# Side-chain replacements in a minibinder for a bacterial ferredoxin

## Sequences and site

Target, the ferredoxin subunit of naphthalene 1,2-dioxygenase: MNWTRIAKVADVGDDEGMPFNLDGKELALFRSDGEFFATDNVCTHQYALLSDGYVEDGCVECPLHQAQFDLRTGEAKCAPATQPIRVYPIKVEEDDIYVAIE

Starting binder, 92 residues: SEFKKRILLKMENAVDELPEETLVKYFEKFSKVESREEYKRVLREFSIEVLRFIGVSEENIDEVADYVVENSSKLKRKFFRIALPIVRRLNR

This is the structural model for those sequences.
């Protein structure tokens, strides 16, 4: 696994998303209940950024529609979401957040 | 710079005060975006309208709008949080 440092813990607020680009991919970093998650940032329903959306209880809601995704598994929780988002391995070492996209 | 950061904070606070027609207008524009380029263009248009709303001078608007396009996570989240319920109410 190739780990890339993408952010510091302090950069991500509780129940917030933060966009980042890595290796040409539009990705998002989320914090929920003290845990961090990394996903694709573009919603599978249409072009909308999940980092702009609402985060609660380990899920993110698309800003344009009520499409919801589980941040741990990428699973689409309800209509109109039908396709899952991709999730990526993440780890925190000290105050640094790492993601692996390979 | 600190100047642009202070303006961005004023923009974030002003979202609550935007006319409903402005909120609906830009929600509809964002809903039609199909690419990153289109997204950035709509975000810049929205940002300019908010900058004018809070009284930023025309000579500073372009510079601040360019900064906002790259630094607007909180502004965008607040906009979408406020606009979505309004659009849904109006669409029944």
């Amino acid at each position: 696994m190739n780990w890339t440092r993408i952010a510091k813990v302090a950069d991500v607020g509780d129940d917030e998303g933060m966009p980042f680009n890595l290796d040409g991919k539009e990705l998002a970093l989320f914090r929920s209940d003290g845990e961090f998650f990394a996903t694709d940032n573009v919603c599978t329903h249409q072009y909308a950024l999940l980092s702009d959306g609402y985060v609660e209880d380990g899920c993110v809601e698309c800003p344009l529609h009520q499409a919801q995704f589980d941040l741990r598994t990428g699973e689409a929780k309800c209509a109109p979401a039908t396709q899952p988002i991709r999730v990526y391995p993440i780890k925190v070492e000290e105050d640094d957040i790492y993601v692996a996209i390979e | 710079s600190e100047f642009k950061k202070r303006i961005l904070l004023k923009m974030e606070n002003a979202v609550d005060e935007l006319p409903e027609e402005t909120l609906v207008k830009y929600f509809e524009k964002f809903s039609k975006v199909e690419s990153r380029e289109e997204y950035k263009r709509v975000l810049r248009e929205f940002s300019i309208e908010v900058l004018r709303f809070i009284g930023v001078s025309e000579e500073n608007i372009d510079e601040v709008a360019d900064y906002v396009v790259e630094n607007s996570s909180k502004l965008k989240r607040k906009f979408f949080r406020i606009a979505l319920p309004i659009v849904r109410r109006l669409n029944r």

The site combines exposed hydrophobic side chains of the target (Tyr47, Leu49, Tyr54, Pro63 and Leu64) with acidic ones (Glu16, Glu26, Asp52 and Glu61). The binder approaches it with helices 2, 3 and 4 and the loop before helix 3. Every structure and binding outcome described here is computed, not measured.

All replacements are in the binder. Each variant is made from, and compared with, the current lead, initially the starting design.

## Contacts around target Leu64, Asp52 and Tyr47

The first variant changes phenylalanine 27 to isoleucine and phenylalanine 80 to lysine. Both rings rest on target Leu64, and Phe80 also meets Asp52 and Pro63. The pair is predicted to diminish binding greatly, leaving no reliable model of the complex. Removing two rings from one hydrophobic patch is a plausible cause.

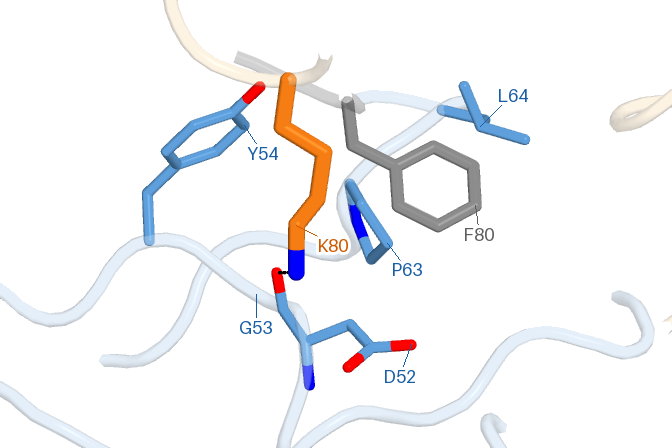
Phenylalanine 80 to lysine near target Asp52, Pro63 and Leu64, with the old side chain gray, the new one orange and target residues blue. Here and below, any dashes link polar atoms that lie close in one sampled model; the text counts only contacts that most of the models share.

Next come arginine 36 to glutamate and lysine 76 to glutamate. Arg36 grazes target Asn21, Glu26 and Tyr47, while Lys76 forms a salt bridge with Asp52. These replacements are predicted to diminish binding, and the binder's placement becomes uncertain. Both put negative charge near target carboxylates, which probably repel it.

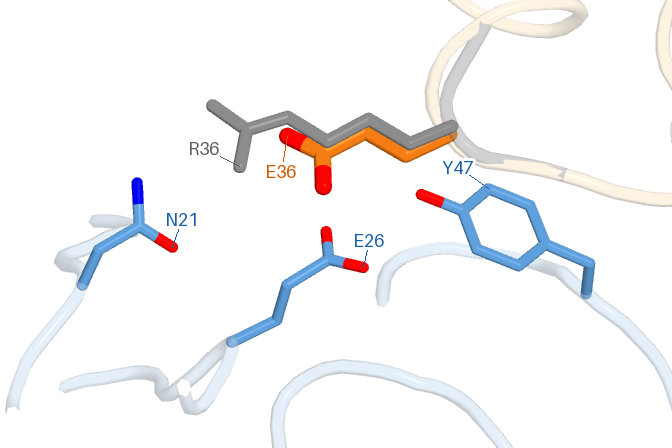
Arginine 36 to glutamate, overlaid on the earlier design's pose, with target Asn21, Glu26 and Tyr47.

Phenylalanine 27 to leucine, at the contact with target Leu64, is paired with arginine 36 to threonine, near Glu26 and Tyr47. The variant is predicted to diminish binding. Thr36 hydrogen-bonds to Glu26 and Tyr47, but Leu27 scarcely reaches Leu64, and binder Ser31 loses its backbone hydrogen bond to Gln46. The new bonds apparently do not offset these losses.

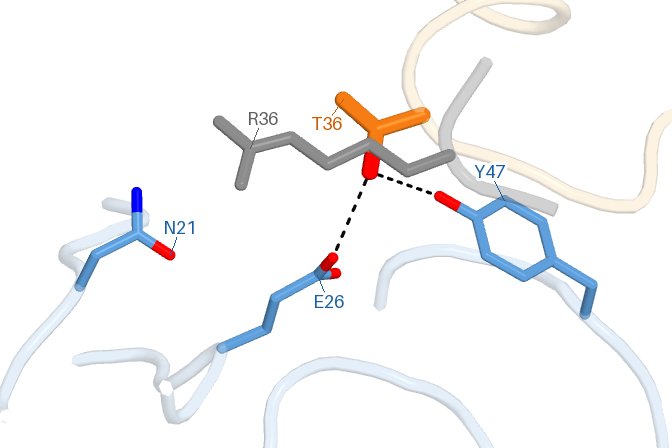
Arginine 36 to threonine beside target Asn21, Glu26 and Tyr47.

Phenylalanine 27 to histidine alters the same Leu64 contact, and arginine 77 to methionine replaces a residue that bridges to target Glu16, lies against Asp52 and hydrogen-bonds to the Gly17 backbone. Together they are predicted to diminish binding. No dependable pose emerges, so either the more polar ring or the lost charge could be responsible.

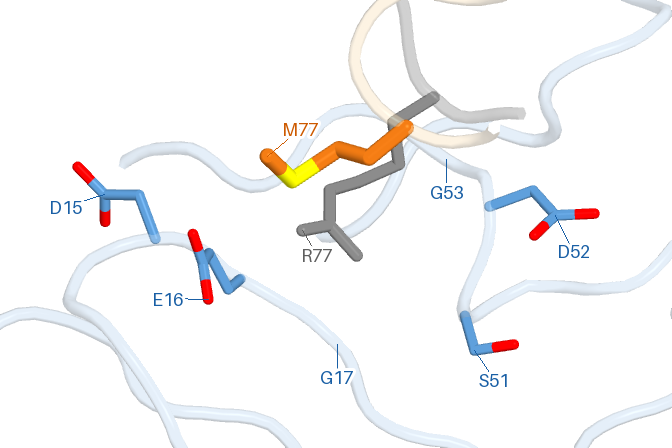
Arginine 77 to methionine near target Glu16, Gly17 and Asp52.

Lysine 32 to glutamate and glutamate 34 to lysine swap two charges. Lys32 has no steady partner, and Glu34 only brushes target Tyr47. Predicted binding is essentially unchanged. The new residues are equally peripheral, which may explain the tolerance, and the swap is not retained.

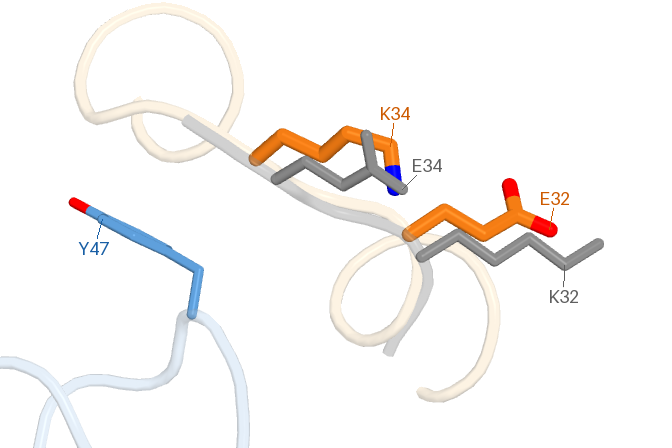
Glutamate 34 to lysine and lysine 32 to glutamate, with target Tyr47.

Arginine 36 to glutamine accompanies phenylalanine 80 to isoleucine, altering a light contact near target Glu26 and the ring over Pro63 and Leu64. The combination is predicted to diminish binding sharply, and the complex cannot be modelled with confidence. Isoleucine is hydrophobic, but its short, branched shape may not cover the same surface.

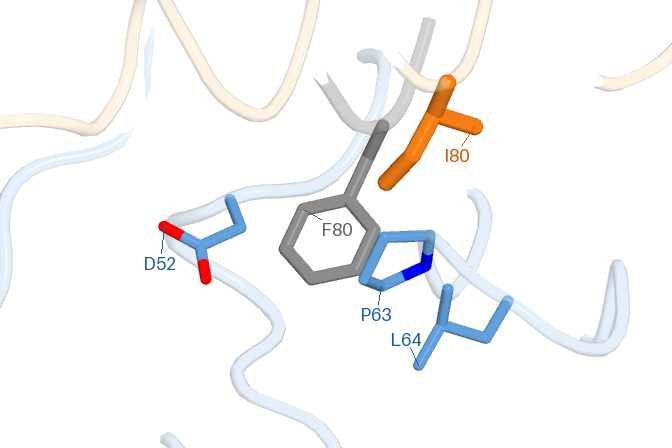
Phenylalanine 80 to isoleucine beside target Asp52, Pro63 and Leu64.

Another variant combines arginine 36 to valine, near target Tyr47, with lysine 76 to tyrosine, at the Asp52 salt bridge. It has little effect on predicted binding and is not carried forward. Val36 meets target Val42, and Tyr76 lies against Asp52 without the bridge. Binder Phe30 gains contact with Leu64 and binder Lys40 bridges to Glu26, perhaps balancing losses at binder Ser31 and Arg77.

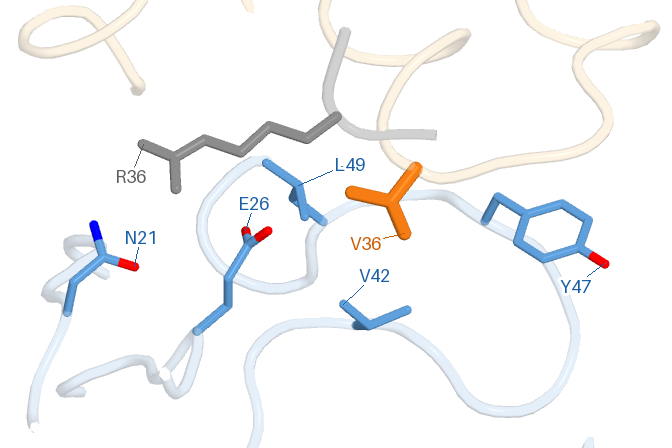
Arginine 36 to valine with target Glu26, Val42 and Tyr47.

Arginine 36 to leucine, again near target Glu26, is tested with phenylalanine 80 to glutamate, over Asp52, Pro63 and Leu64. A large drop in binding is predicted, with no trustworthy pose. A carboxylate at position 80 would likely suit neither the hydrophobic patch nor Asp52.

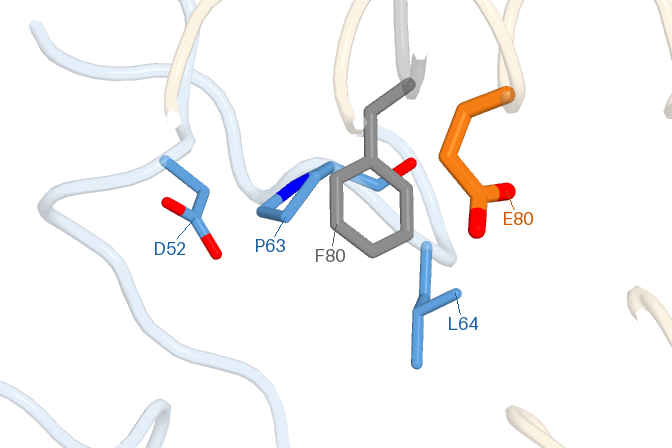
Phenylalanine 80 to glutamate near target Asp52, Pro63 and Leu64.

## Contacts toward target Glu26, Glu61 and Gln66

Arginine 36 to aspartate and leucine 84 to isoleucine modify two light contacts, the first near target Glu26 and the second with Pro63 and Leu64. The pair is predicted to diminish binding severely, and the docking is unresolved. Repulsion from Glu26 may contribute, as may isoleucine's branching, which helices accommodate less readily.

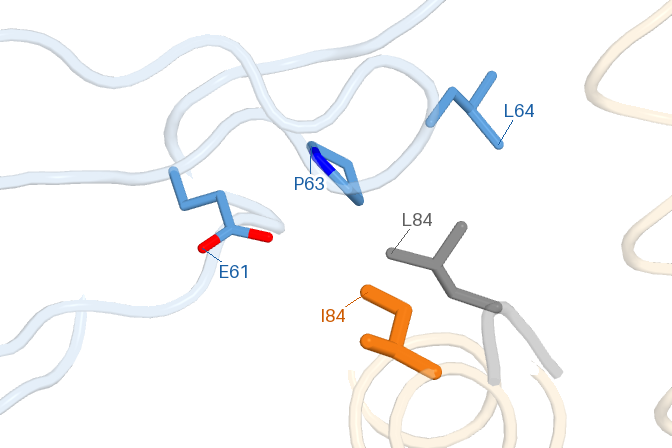
Leucine 84 to isoleucine near target Glu61, Pro63 and Leu64.

Phenylalanine 80 to methionine comes with arginine 88 to methionine, replacing the ring on target Pro63 and Leu64 and a hydrogen bond to Gln66. This variant is predicted to diminish binding greatly and yields no credible arrangement. Every Phe80 replacement shares this outcome, suggesting that the ring matters, although none is tested alone.

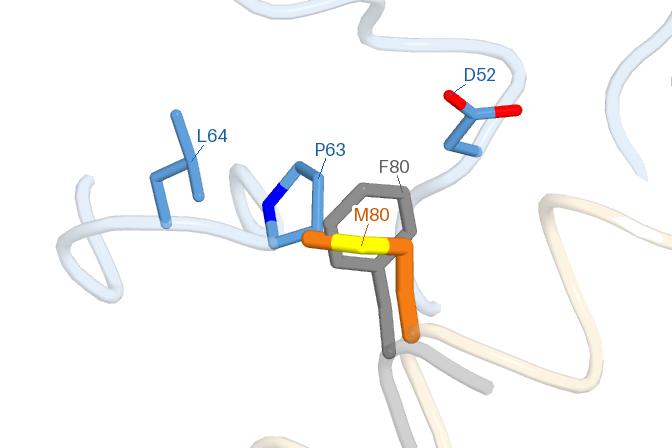
Phenylalanine 80 to methionine beside target Asp52, Pro63 and Leu64.

Arginine 36 to lysine is combined with leucine 84 to arginine. The old residues lie at the fringes of target Glu26 and Tyr47, and of Pro63 and Leu64, respectively. The pair is predicted to boost binding and becomes the current lead. Lys36 settles against Glu26 and Tyr47, while Arg84 lies on Tyr54 and bridges to Glu61. Binder Phe30 reaches Leu64, and the backbones of binder Ser31 and Phe80 hydrogen-bond to His65 and Tyr54, though Arg88 loses its bond to Gln66. Long cationic side chains probably suit these spots because each offers a ring beside a carboxylate.

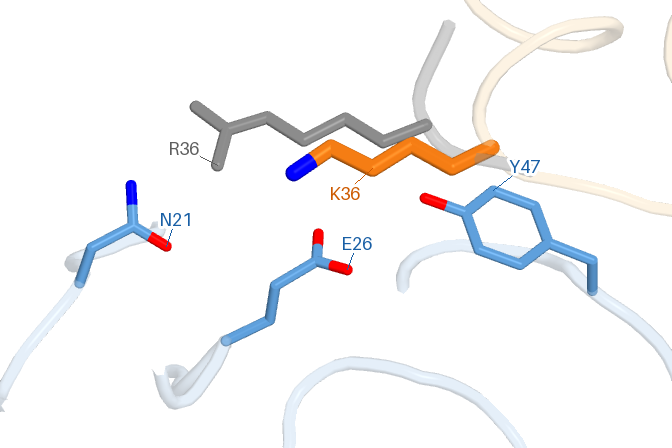
Arginine 36 to lysine with target Asn21, Glu26 and Tyr47.

## Contacts around target Tyr47 and Leu49

Serine 35 to glutamine changes a faint contact with target Tyr47. Tyrosine 39 to glutamate, made alongside it, replaces a ring that covers Tyr47 and Leu49 and hydrogen-bonds to Asp52. The result is predicted to diminish binding. Gln35 remains marginal, while Glu39 keeps Tyr47 but loses Leu49 and brings like charge close to Asp52, making it the likelier cause.

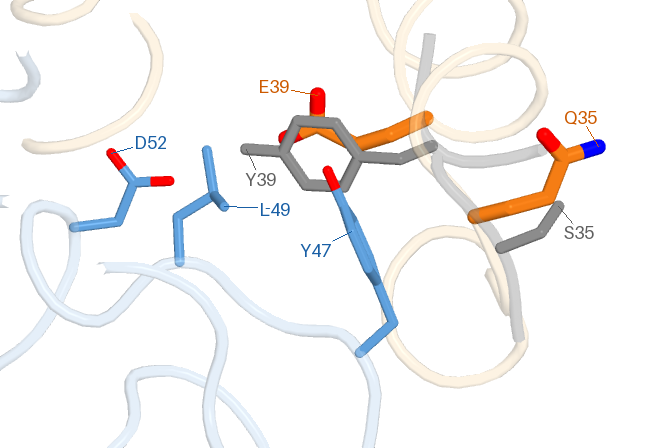
Tyrosine 39 to glutamate and serine 35 to glutamine, with target Tyr47, Leu49 and Asp52.

Tyrosine 39 to leucine and arginine 84 to isoleucine affect the same ring and the contacts with target Tyr54 and Glu61. They are predicted to diminish binding substantially, leaving the pose undetermined. Neither new side chain can make its predecessor's polar interaction, so two anchors may be weakened at once.

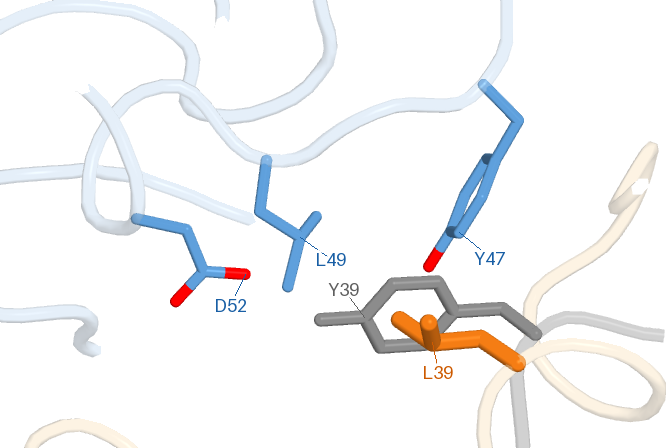
Tyrosine 39 to leucine near target Tyr47, Leu49 and Asp52.

Phenylalanine 30 to valine and tyrosine 39 to alanine shrink the residues on target Leu64 and on Tyr47 and Leu49. This too is predicted to diminish binding. Val30 only skims Leu64, Ala39 only skims Tyr47, and binder Lys36 slips off Glu26. New hydrogen bonds from binder Arg84 to the Cys62 and His65 backbones seem insufficient to replace the lost packing.

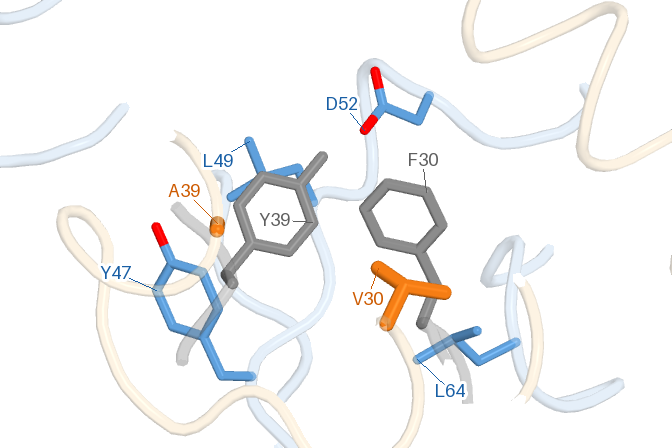
Tyrosine 39 to alanine and phenylalanine 30 to valine, with target Tyr47, Leu49, Asp52 and Leu64.

## Target Asp52 and the binder's periphery

Lysine 32 to arginine and lysine 76 to arginine conserve charge at a slight contact with target Gln46 and at the Asp52 salt bridge. The variant is predicted to boost binding and takes over as the current lead. Both arginines keep the same partners. Arginine's broad guanidinium group may pair better with Asp52, but the contacts do not establish this.

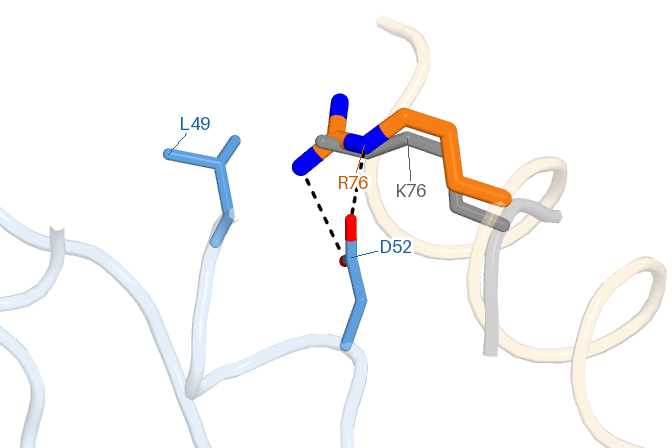
Lysine 76 to arginine beside target Leu49 and Asp52.

Arginine 41 to glutamate and valine 50 to methionine alter helix 3 residues with no steady target contact. These replacements are predicted to boost binding, and both enter the current lead. Neither new residue engages the target, so the contacts leave the gain unexplained.

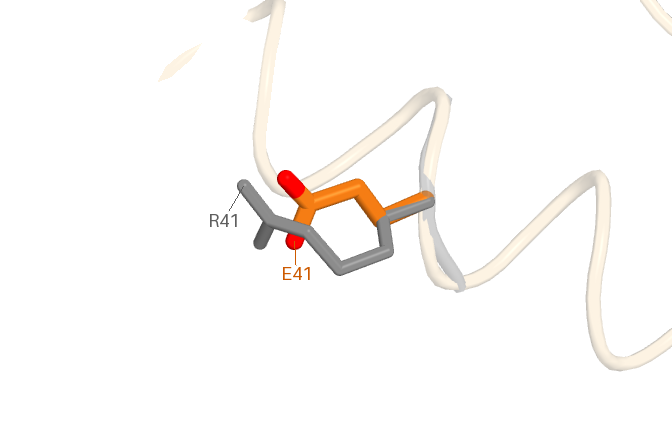
Arginine 41 to glutamate, with no target residue close enough to be drawn.

Arginine 76 to glutamate is paired with arginine 77 to methionine. Arg76 bridges to target Asp52, while Arg77 now only grazes Gly17, Ser51 and Asp52. The pair is predicted to diminish binding markedly. Met77 rests on Glu16, but Glu76 sits close to the like-charged Asp52, and binder Phe80 loses its packing against Tyr54. Exchanging attraction for repulsion probably accounts for much of the decline.

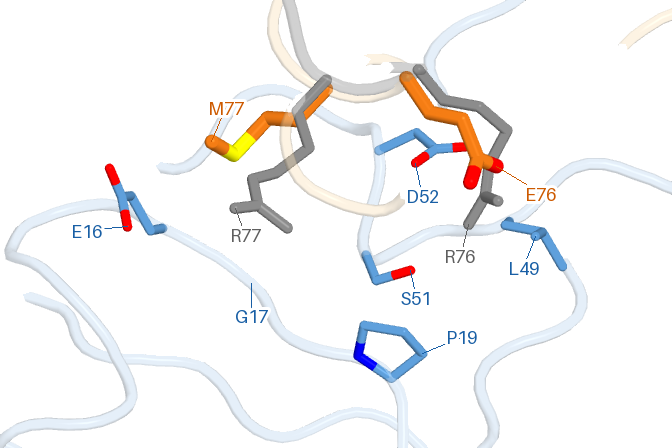
Arginine 77 to methionine and arginine 76 to glutamate, with target Glu16, Gly17, Ser51 and Asp52.

## What the predictions favor

The best design carries Arg32, Lys36, Glu41, Met50, Arg76 and Arg84. It has a confidently modelled interface and is predicted to bind far better than the start.

Final sequence: SEFKKRILLKMENAVDELPEETLVKYFEKFSRVESKEEYKEVLREFSIEMLRFIGVSEENIDEVADYVVENSSKLRRKFFRIARPIVRRLNR

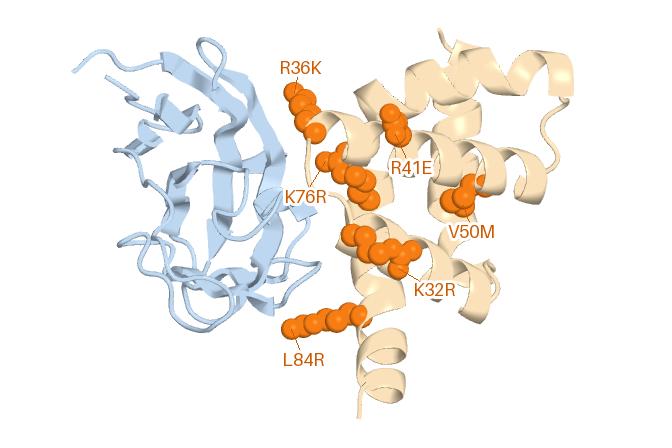
The final complex, with the target pale blue, the binder pale orange and side chains that differ from the start as orange spheres.

Because replacements come in pairs, individual preferences remain inferences. The predictions favor an aromatic core: binder Phe27, Phe30 and Phe80 around target Leu64, with Phe80 also covering Pro63 and Tyr54, and binder Tyr39 spanning Tyr47 and Leu49 while hydrogen-bonding to Asp52. Around this core they favor long cationic side chains, which in the final model link binder Lys36 to target Glu26, Arg76 to Asp52, and Arg84 and Arg88 to Glu61. Positive charge is not indispensable everywhere, since Val36 with Tyr76 leaves predicted binding about the same.

The predictions disfavor smaller or non-aromatic residues in the core, especially at position 80, and acidic residues at binder positions 36, 39, 76 and 80, where they face the target's own carboxylates.